The target is a HEAT repeat domain-containing protein from Planctomycetota.

Target sequence: MARRSFLLLLATFALLGGALSCRKPTSEVRAELVSGTPTQQARAAVRLAGRQDVESVPDLIRLLDDQDPAVRMYAIMALQDLTGRTYGYKFYASEQERAAAIQRWREALRRGEIPAAVRQEGV

Starting nanobody, numbered sequentially along its chain: QVQLQESGGGLVQAGGSLRLSCAASGSINVLKWVGWYRQAPGKQREFVAISYGDEPIAAGSVKGRFTISRDNAKNTVYLQMNSLEPEDTAVYYCNVERNHDLYWGQGTQVTVSA

In silico complex, binder last:
């Protein structure tokens, strides 16, 4: 009763997806989004949007209030890619204008109105 | 991988002008965002200007003085800096997003003397 042949297929041709380099696990990229340096946070936002990681939407909304404008810019880019929304947020606007837009984002999240933030069960 | 090469920095007197260039490997006309940021020693990185598609956006502190542009045929992003002030002294970095990753250049020094 040899069951070892099934394990060899797991090391498979994951390369069929076209990735030429090792990717960090999504959980590690999420950790960088939450607690990384500003450079790591900006890069994590771009990567998570590219992976269609809708679970990161609440953390991306939090980064709209970051002091670093690059973090804010890539957070809103990621949110737009993931949700199709901006709620009028502009990363370069005044603090007052940004706060108003962040409030709209937070209200939409609380009400379950953000399309991609509704986690789909099954797929 | 995208490789970015900044150039055009240097020493200039207040009121002068410089034009920074950022040459990218590969086409830049498919990028959503390209940008310029700066960092003075011991300070946090600042936003300077971005180009979203063909729409330029500049930080309030440099608006009217600095202009970002693209030349897609040369795969190059530019920052035209006019009316330079000593407070503009910093290392200037370009960055681009490509293939769901973010790339930065090594930077070019701009020094504005009084």
């Amino acid at each position: 009763m040899a069951r070892r042949s099934f394990l060899l297929l797991l090391a498979t041709f994951a390369l069929l997806g076209g990735a030429l380099s090792c990717r960090k696990p999504t959980s590690e990229v999420r950790a960088e989004l939450v607690s990384g340096t500003p450079t790591q946070q900006a890069r994590a936002a771009v990567r998570l949007a590219g992976r269609q990681d809708v679970e990161s939407v609440p953390d991306l909304i939090r980064l709209l209030d970051d002091q670093d404008p690059a973090v804010r810019m890539y957070a809103i880019m990621a949110l737009q890619d993931l949700t199709g929304r901006t709620y009028g947020y502009k990363f370069y606007a005044s603090e007052q204008e940004r706060a108003a837009a962040i409030q709209r984002w937070r209200e939409a999240l609380r009400r379950g109105e953000i399309p991609a933030a509704v986690r789909q069960e099954g797929v | 991988q995208v490789q970015l090469q900044e150039s055009g920095g240097g020493l200039v007197q207040a009121g002068g002008s410089l034009r920074l260039s950022c040459a990218a490997s590969g086409s830049i006309n498919v990028l959503k965002w390209v940008g310029w940021y700066r960092q003075a020693p011991g300070k946090q990185r600042e936003f300077v200007a971005i180009s979203y598609g063909d729409e330029p956006i500049a930080a309030g502190s440099v608006k009217g003085r600095f202009t970002i542009s693209r030349d897609n045929a040369k795969n190059t992003v530019y920052l035209q800096m006019n009316s330079l002030e000593p407070e503009d002294t910093a290392v200037y970095y370009c960055n681009v997003e490509r293939n769901h990753d973010l790339y930065w250049g090594q930077g070019t020094q701009v020094t504005v003397s009084a």

The structures and binding effects described here are computed predictions, and none should be taken as an experimental finding.

## Round 1

Which direction does the predicted affinity move with the binder changes K32R and L102F?

Downward. In the starting design, K32 forms a salt bridge with target D81, and L102 rests against target A42, R43 and Y74. The variant cannot be placed reliably on the target. Both changes preserve the general chemistry but add bulk, so size may matter at either site. The starting design remains the running best.

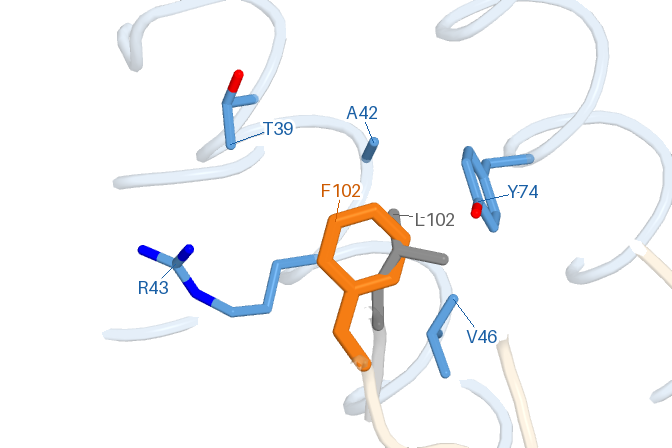
L102F beside target A42, R43 and Y74, with the old side chain gray, the new one orange and target residues blue. The close-ups each come from a single predicted structure, whose polar contacts are dashed; a bond that most other predictions lack is treated as absent in the text.

## Round 2

Do D101L and L102R compromise predicted binding relative to the running best?

Yes, severely. Binder D101 pairs with target R47, a salt bridge that leucine cannot make, while arginine at 102 would bring positive charge near target R43. Both changes plausibly suit this basic patch poorly, although no dependable pose emerges to show it.

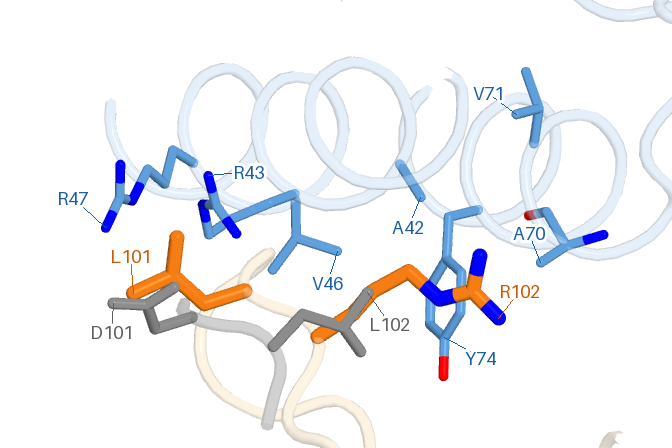
D101L and L102R, laid onto the earlier pose, near target R43, R47 and Y74.

## Round 3

How is the computed favourability of binding affected by I50Y, Y52L and D101N?

It goes down. Binder I50 normally touches target M73 and F91, while Y52 has no steady partner. Asparagine at 101 removes the charge that pairs with target R47. That is one possible cause, but the variant's placement is uncertain and the three effects cannot be separated.

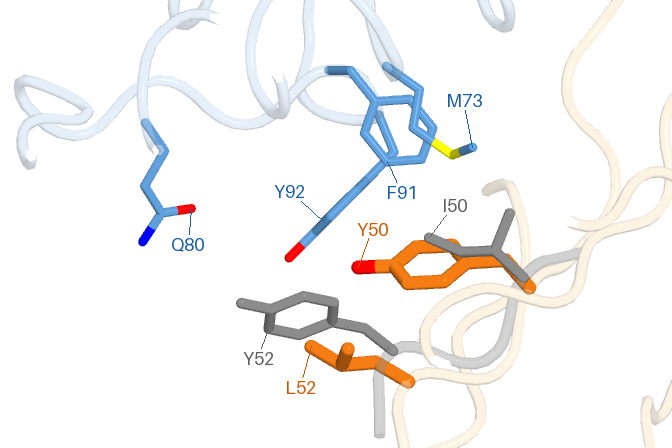
I50Y and Y52L near target M73, F91 and Y92.

## Round 4

True or false: W33P and H100Y strengthen predicted binding.

True, and by a wide margin. W33 lies against target M73, M77 and F91; proline keeps both methionines and trades F91 for Y74. Tyrosine at 100 covers target A49 as well as the G50 that histidine reaches.

Nearby, binder Y52 gains both methionines and I50 gains target A70, while binder F47 and I50 lose target F91 and binder Y37 loses A70. The compact proline may let its neighbours settle differently, but neither change is tested alone. Both enter the running best.

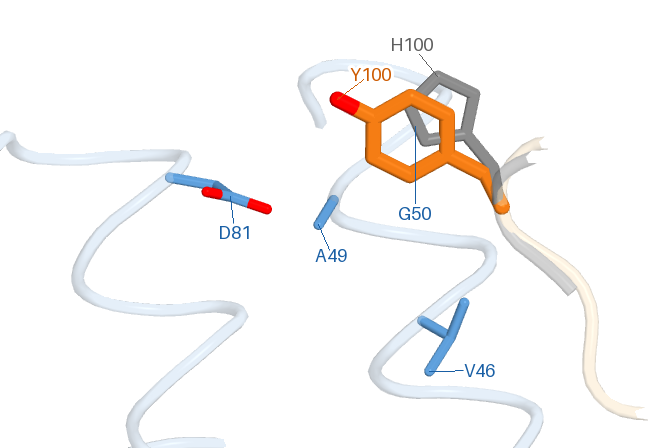
H100Y beside target A49 and G50.

## Round 5

Assume Y52R and L102V are introduced. Is binding predicted to drop?

Yes, sharply. In the running best, Y52 lies on target M73 and M77, and L102 contacts target A42, R43, V46 and Y74, with a backbone hydrogen bond to R43. The variant has no reliable pose. Arginine may suit the nonpolar methionines poorly, and valine may be too short to fill leucine's place.

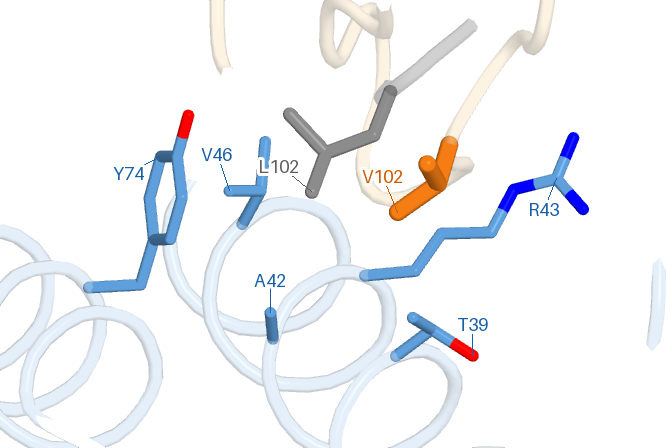
L102V, laid onto the earlier pose, among target A42, R43, V46 and Y74.

## Round 6

Which way does the modelled affinity move with P33A, N95S and D101S?

Steeply downward. Alanine keeps proline's partners, and serine at 95 loses only a faint touch on target Y74. Serine at 101, however, gives up salt bridges to target R43 and R47 and merely grazes V46. The backbone hydrogen bond from binder L102 also disappears. The missing charge is the likeliest cause, though it is not isolated.

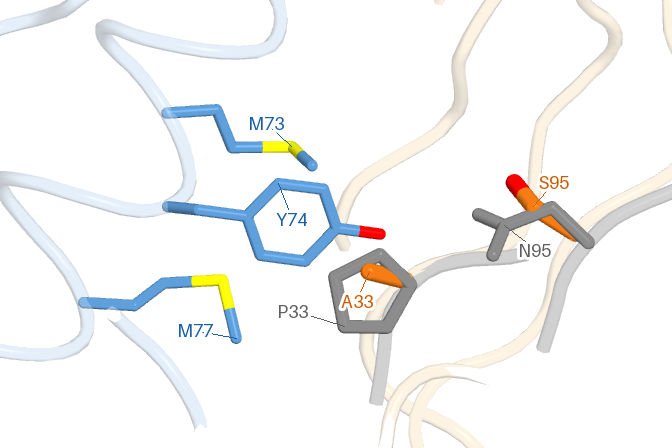
P33A and N95S near target M73, Y74 and M77.

## Round 7

Do P56S and I57V compromise predicted binding relative to the running best?

No, they improve it. Valine at 57 keeps isoleucine's contacts with target F91 and Y92 and adds P69, while binder Y52 gains target F91. Position 56 has no steady contact before or after. The smaller valine may fit this ring-rich surface better, or losing proline may relax the backbone. Both changes are carried forward.

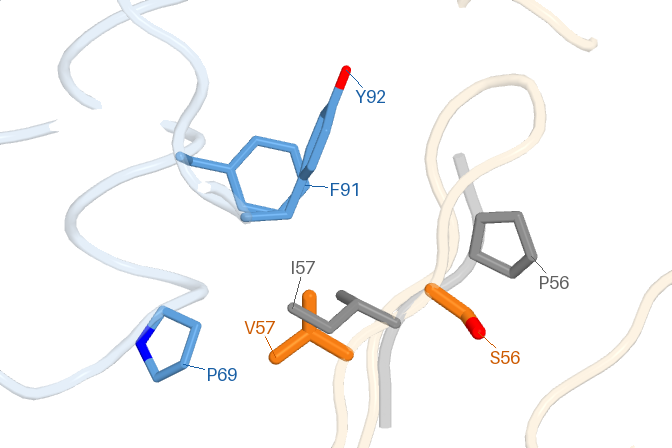
P56S and I57V near target P69, F91 and Y92.

## Round 8

How do Y52R and Y100E affect the computed favourability of binding?

It falls a long way. Y52's packing against target M73 and F91 gives way to glancing contacts with M77 and Q80. Glutamate at 100 keeps target G50 but loses A49. The pose shifts and binder R45 gains a salt bridge to target D68, apparently too little to offset replacing two aromatic rings with charged groups.

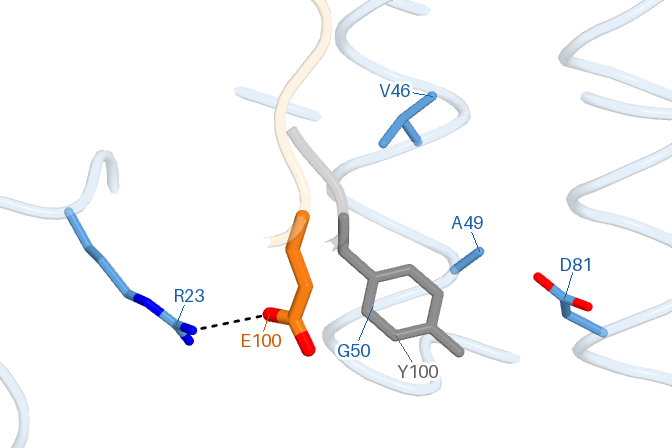
Y100E beside target A49, G50 and D81.

## Round 9

True or false: P33F, I50E and Y52I strengthen predicted binding.

False; it gets much weaker. All three original residues touch target M73. The variant sits in a different pose, with F33 against target K90, I52 against target Y92, and E50 forming a salt bridge to K90 and a hydrogen bond to Y92. Added bulk and charge may drive the binder off the methionine patch.

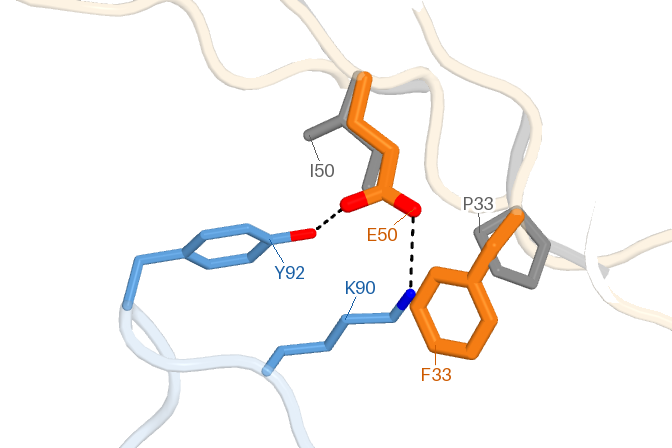
I50E and P33F near target K90 and Y92, with the old binder laid onto the new pose.

## Round 10

Suppose D101T and L102R are introduced. Is binding expected to drop?

Yes, heavily. Threonine cannot replace D101's salt bridges to target R43 and R47, and arginine puts a charge where L102 packs against target A42, R43, V46 and Y74. No trustworthy pose results, so electrostatic mismatch remains an inference, as in round 2.

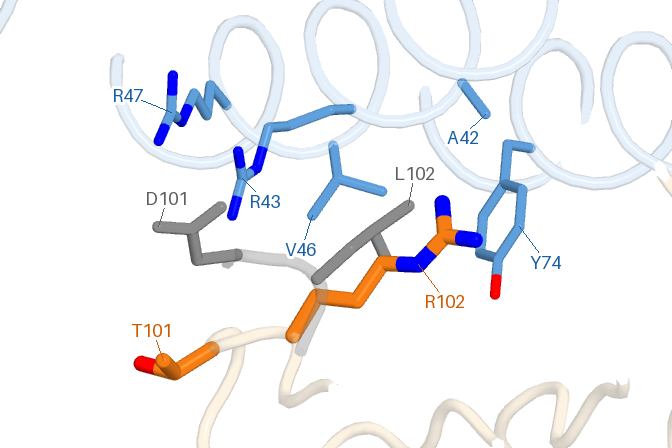
D101T and L102R, laid onto the earlier pose, near target R43, R47 and Y74.

## Round 11

In which direction do Y52S, Y100H and D101E move the predicted affinity?

Downward. Serine at 52 keeps target M73 but loses F91, and histidine at 100 touches target V46 and G50 instead of A49 and G50. Glutamate at 101 bridges to target R47 but no longer to R43, and binder L102 loses its backbone hydrogen bond. The acid's length may therefore matter, though the smaller side chains at 52 and 100 could also explain the decline.

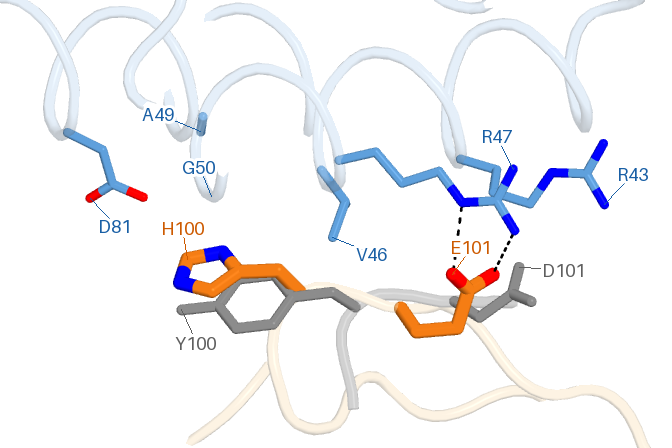
Y100H and D101E near target R43, R47, A49 and G50.

## Round 12

Do E55H, V57A and Y100G compromise modelled binding relative to the running best?

Yes, greatly. Histidine at 55 stays against target Y92 and adds a hydrogen bond to it. But alanine at 57 loses target F91 and Y92, keeping only P69, and glycine at 100 leaves target A49 and G50 for faint contacts with V46 and R47. The lost packing probably outweighs the new bond.

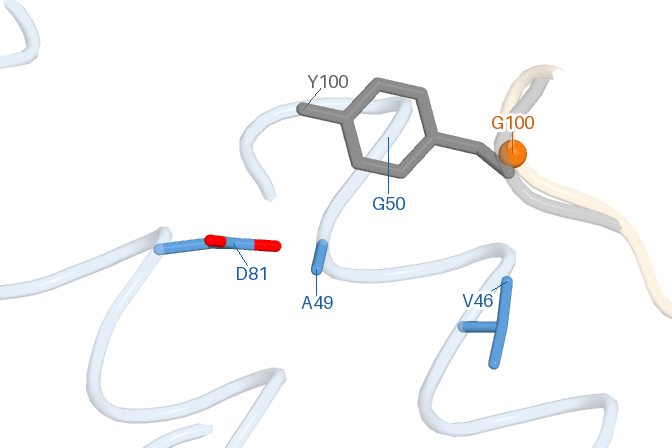
Y100G beside target V46, A49 and G50.

## Round 13

How is the predicted thermodynamic favourability of binding affected by E55T and D101N?

It drops substantially. Threonine at 55 retains the contact with target Y92. Asparagine at 101, close to aspartate in shape but neutral, loses both salt bridges and only brushes target V46 and R47. Hydrogen bonds from binder N95 and L102 also vanish, as does V57's contact with target Y92. This again suggests that the charge at 101 matters, without clearing E55T.

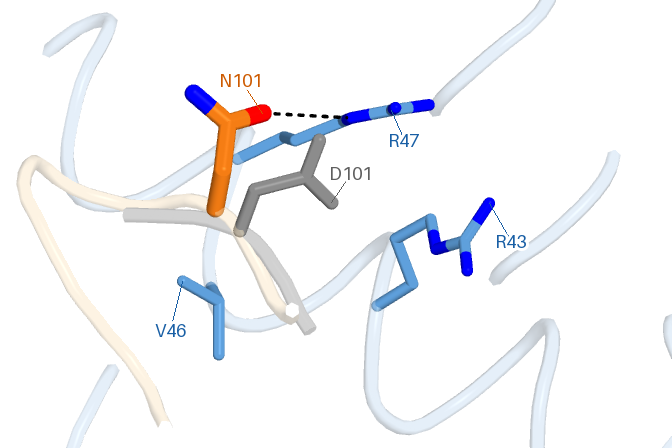
D101N near target R43, V46 and R47.

## Round 14

True or false: V30P, A58S and Y100W strengthen predicted binding.

True, it improves. Tryptophan keeps tyrosine's contacts with target A49 and G50 and extends to D81. A broad ring plausibly suits the flat surface that alanine and glycine leave on a helix. Binder positions 30 and 58 make no steady contact before or after, but could act indirectly. All three changes join the running best.

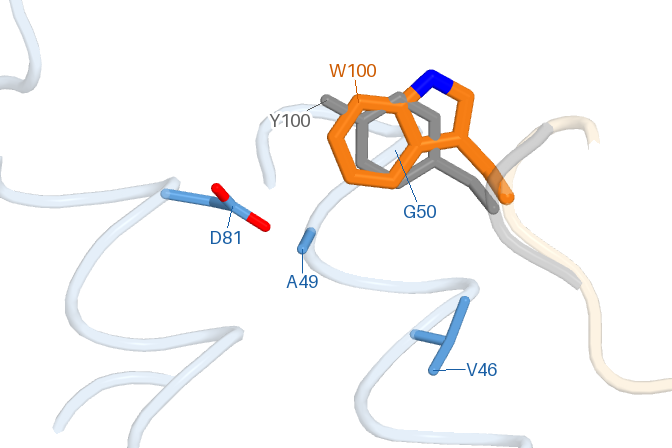
Y100W beside target A49, G50 and D81.

## Round 15

Assume I50V, E97Q and L102Y are introduced. Is binding predicted to fall?

Yes, a long way. Valine at 50 keeps target M73 but exchanges A70 and Y74 for F91, and binder Y52 loses M73. Glutamine at 97 touches target V46, as glutamate does. Tyrosine at 102 keeps leucine's partners except V46. Disturbed packing at 50, 102 or both seems likely, though the lost charge at 97 could contribute.

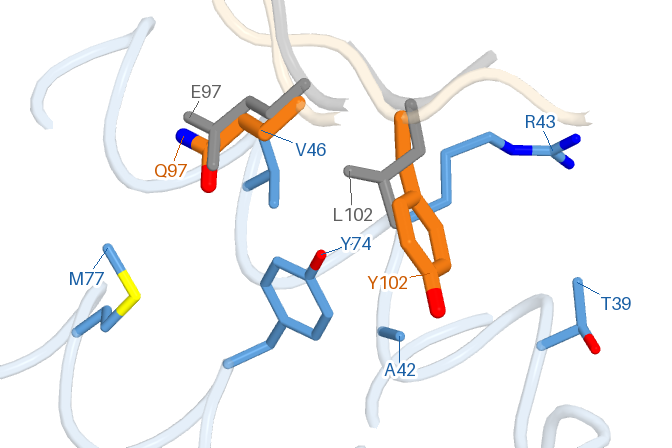
L102Y and E97Q near target R43, V46 and Y74.

## Round 16

Which way does the computed affinity move with I50L and L102K?

Far downward. Leucine at 50 keeps target A70 and M73 but loses Y74. Lysine at 102 retains target A42, R43, V46 and Y74 and adds a hydrogen bond to Y74. These contacts hardly explain so large a drop; partly burying a positive charge beside target R43 may be the cost.

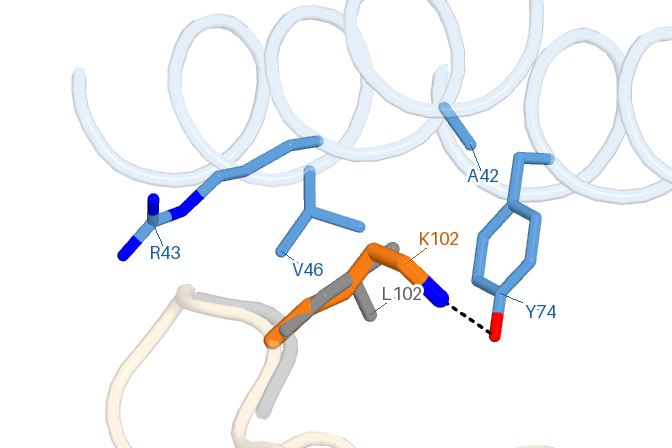
L102K among target A42, R43, V46 and Y74.

## Round 17

Do P33R and I50L compromise predicted binding relative to the running best?

Yes, badly. Arginine at 33 keeps target M77 but loses M73 and Y74, and leucine at 50 trades target A70 and Y74 for F91. Binder R33 and K32 both gain salt bridges to target D81, but binder E97 also comes close to that acid. Lost packing and like-charge repulsion may outweigh the new pairs.

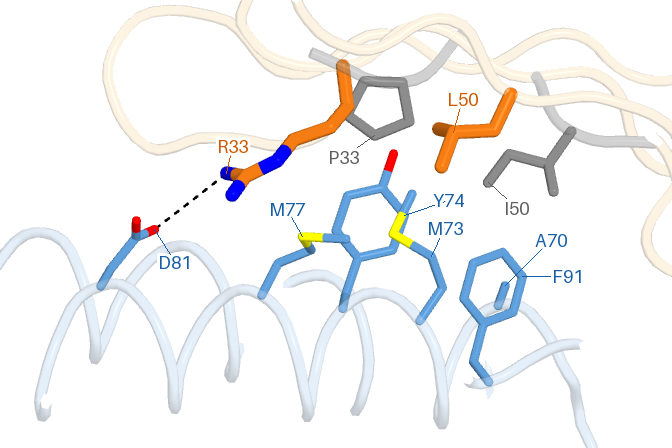
P33R and I50L near target M73, Y74, M77 and D81.

## The resulting design

Which design is best overall?

The one from round 14, which is predicted to bind far better than the start. It carries V30P, W33P, P56S, I57V, A58S and H100W.

Final sequence: QVQLQESGGGLVQAGGSLRLSCAASGSINPLKPVGWYRQAPGKQREFVAISYGDESVSAGSVKGRFTISRDNAKNTVYLQMNSLEPEDTAVYYCNVERNWDLYWGQGTQVTVSA

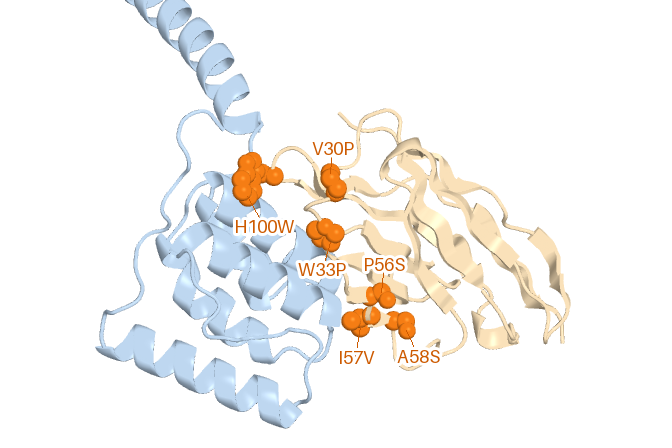
The final complex, with the target pale blue, the binder pale orange and side chains that differ from the start as orange spheres.

What does this target want from a binder?

In CDR3, the predictions favor a large aromatic at 100 over target A49 and G50, aspartate at 101 pairing with target R43 and R47, and leucine at 102 against target A42, R43, V46 and Y74.

Around target M73, Y74 and M77, they favor uncharged packing from a compact proline at 33, isoleucine at 50 and tyrosine at 52, with binder N95 hydrogen bonding to Y74. Valine at 57 covers target P69, F91 and Y92. The binder's framework adds support, with Y37, R45 and W104 on target T39, and F47 on target D68, P69 and A70.

The predictions disfavor variants that neutralize 101, replace leucine at 102, shrink the ring at 100, or put charge at 33, 50 or 52, even when new salt bridges or hydrogen bonds appear. Because every round combines changes, these preferences for individual positions remain inferences.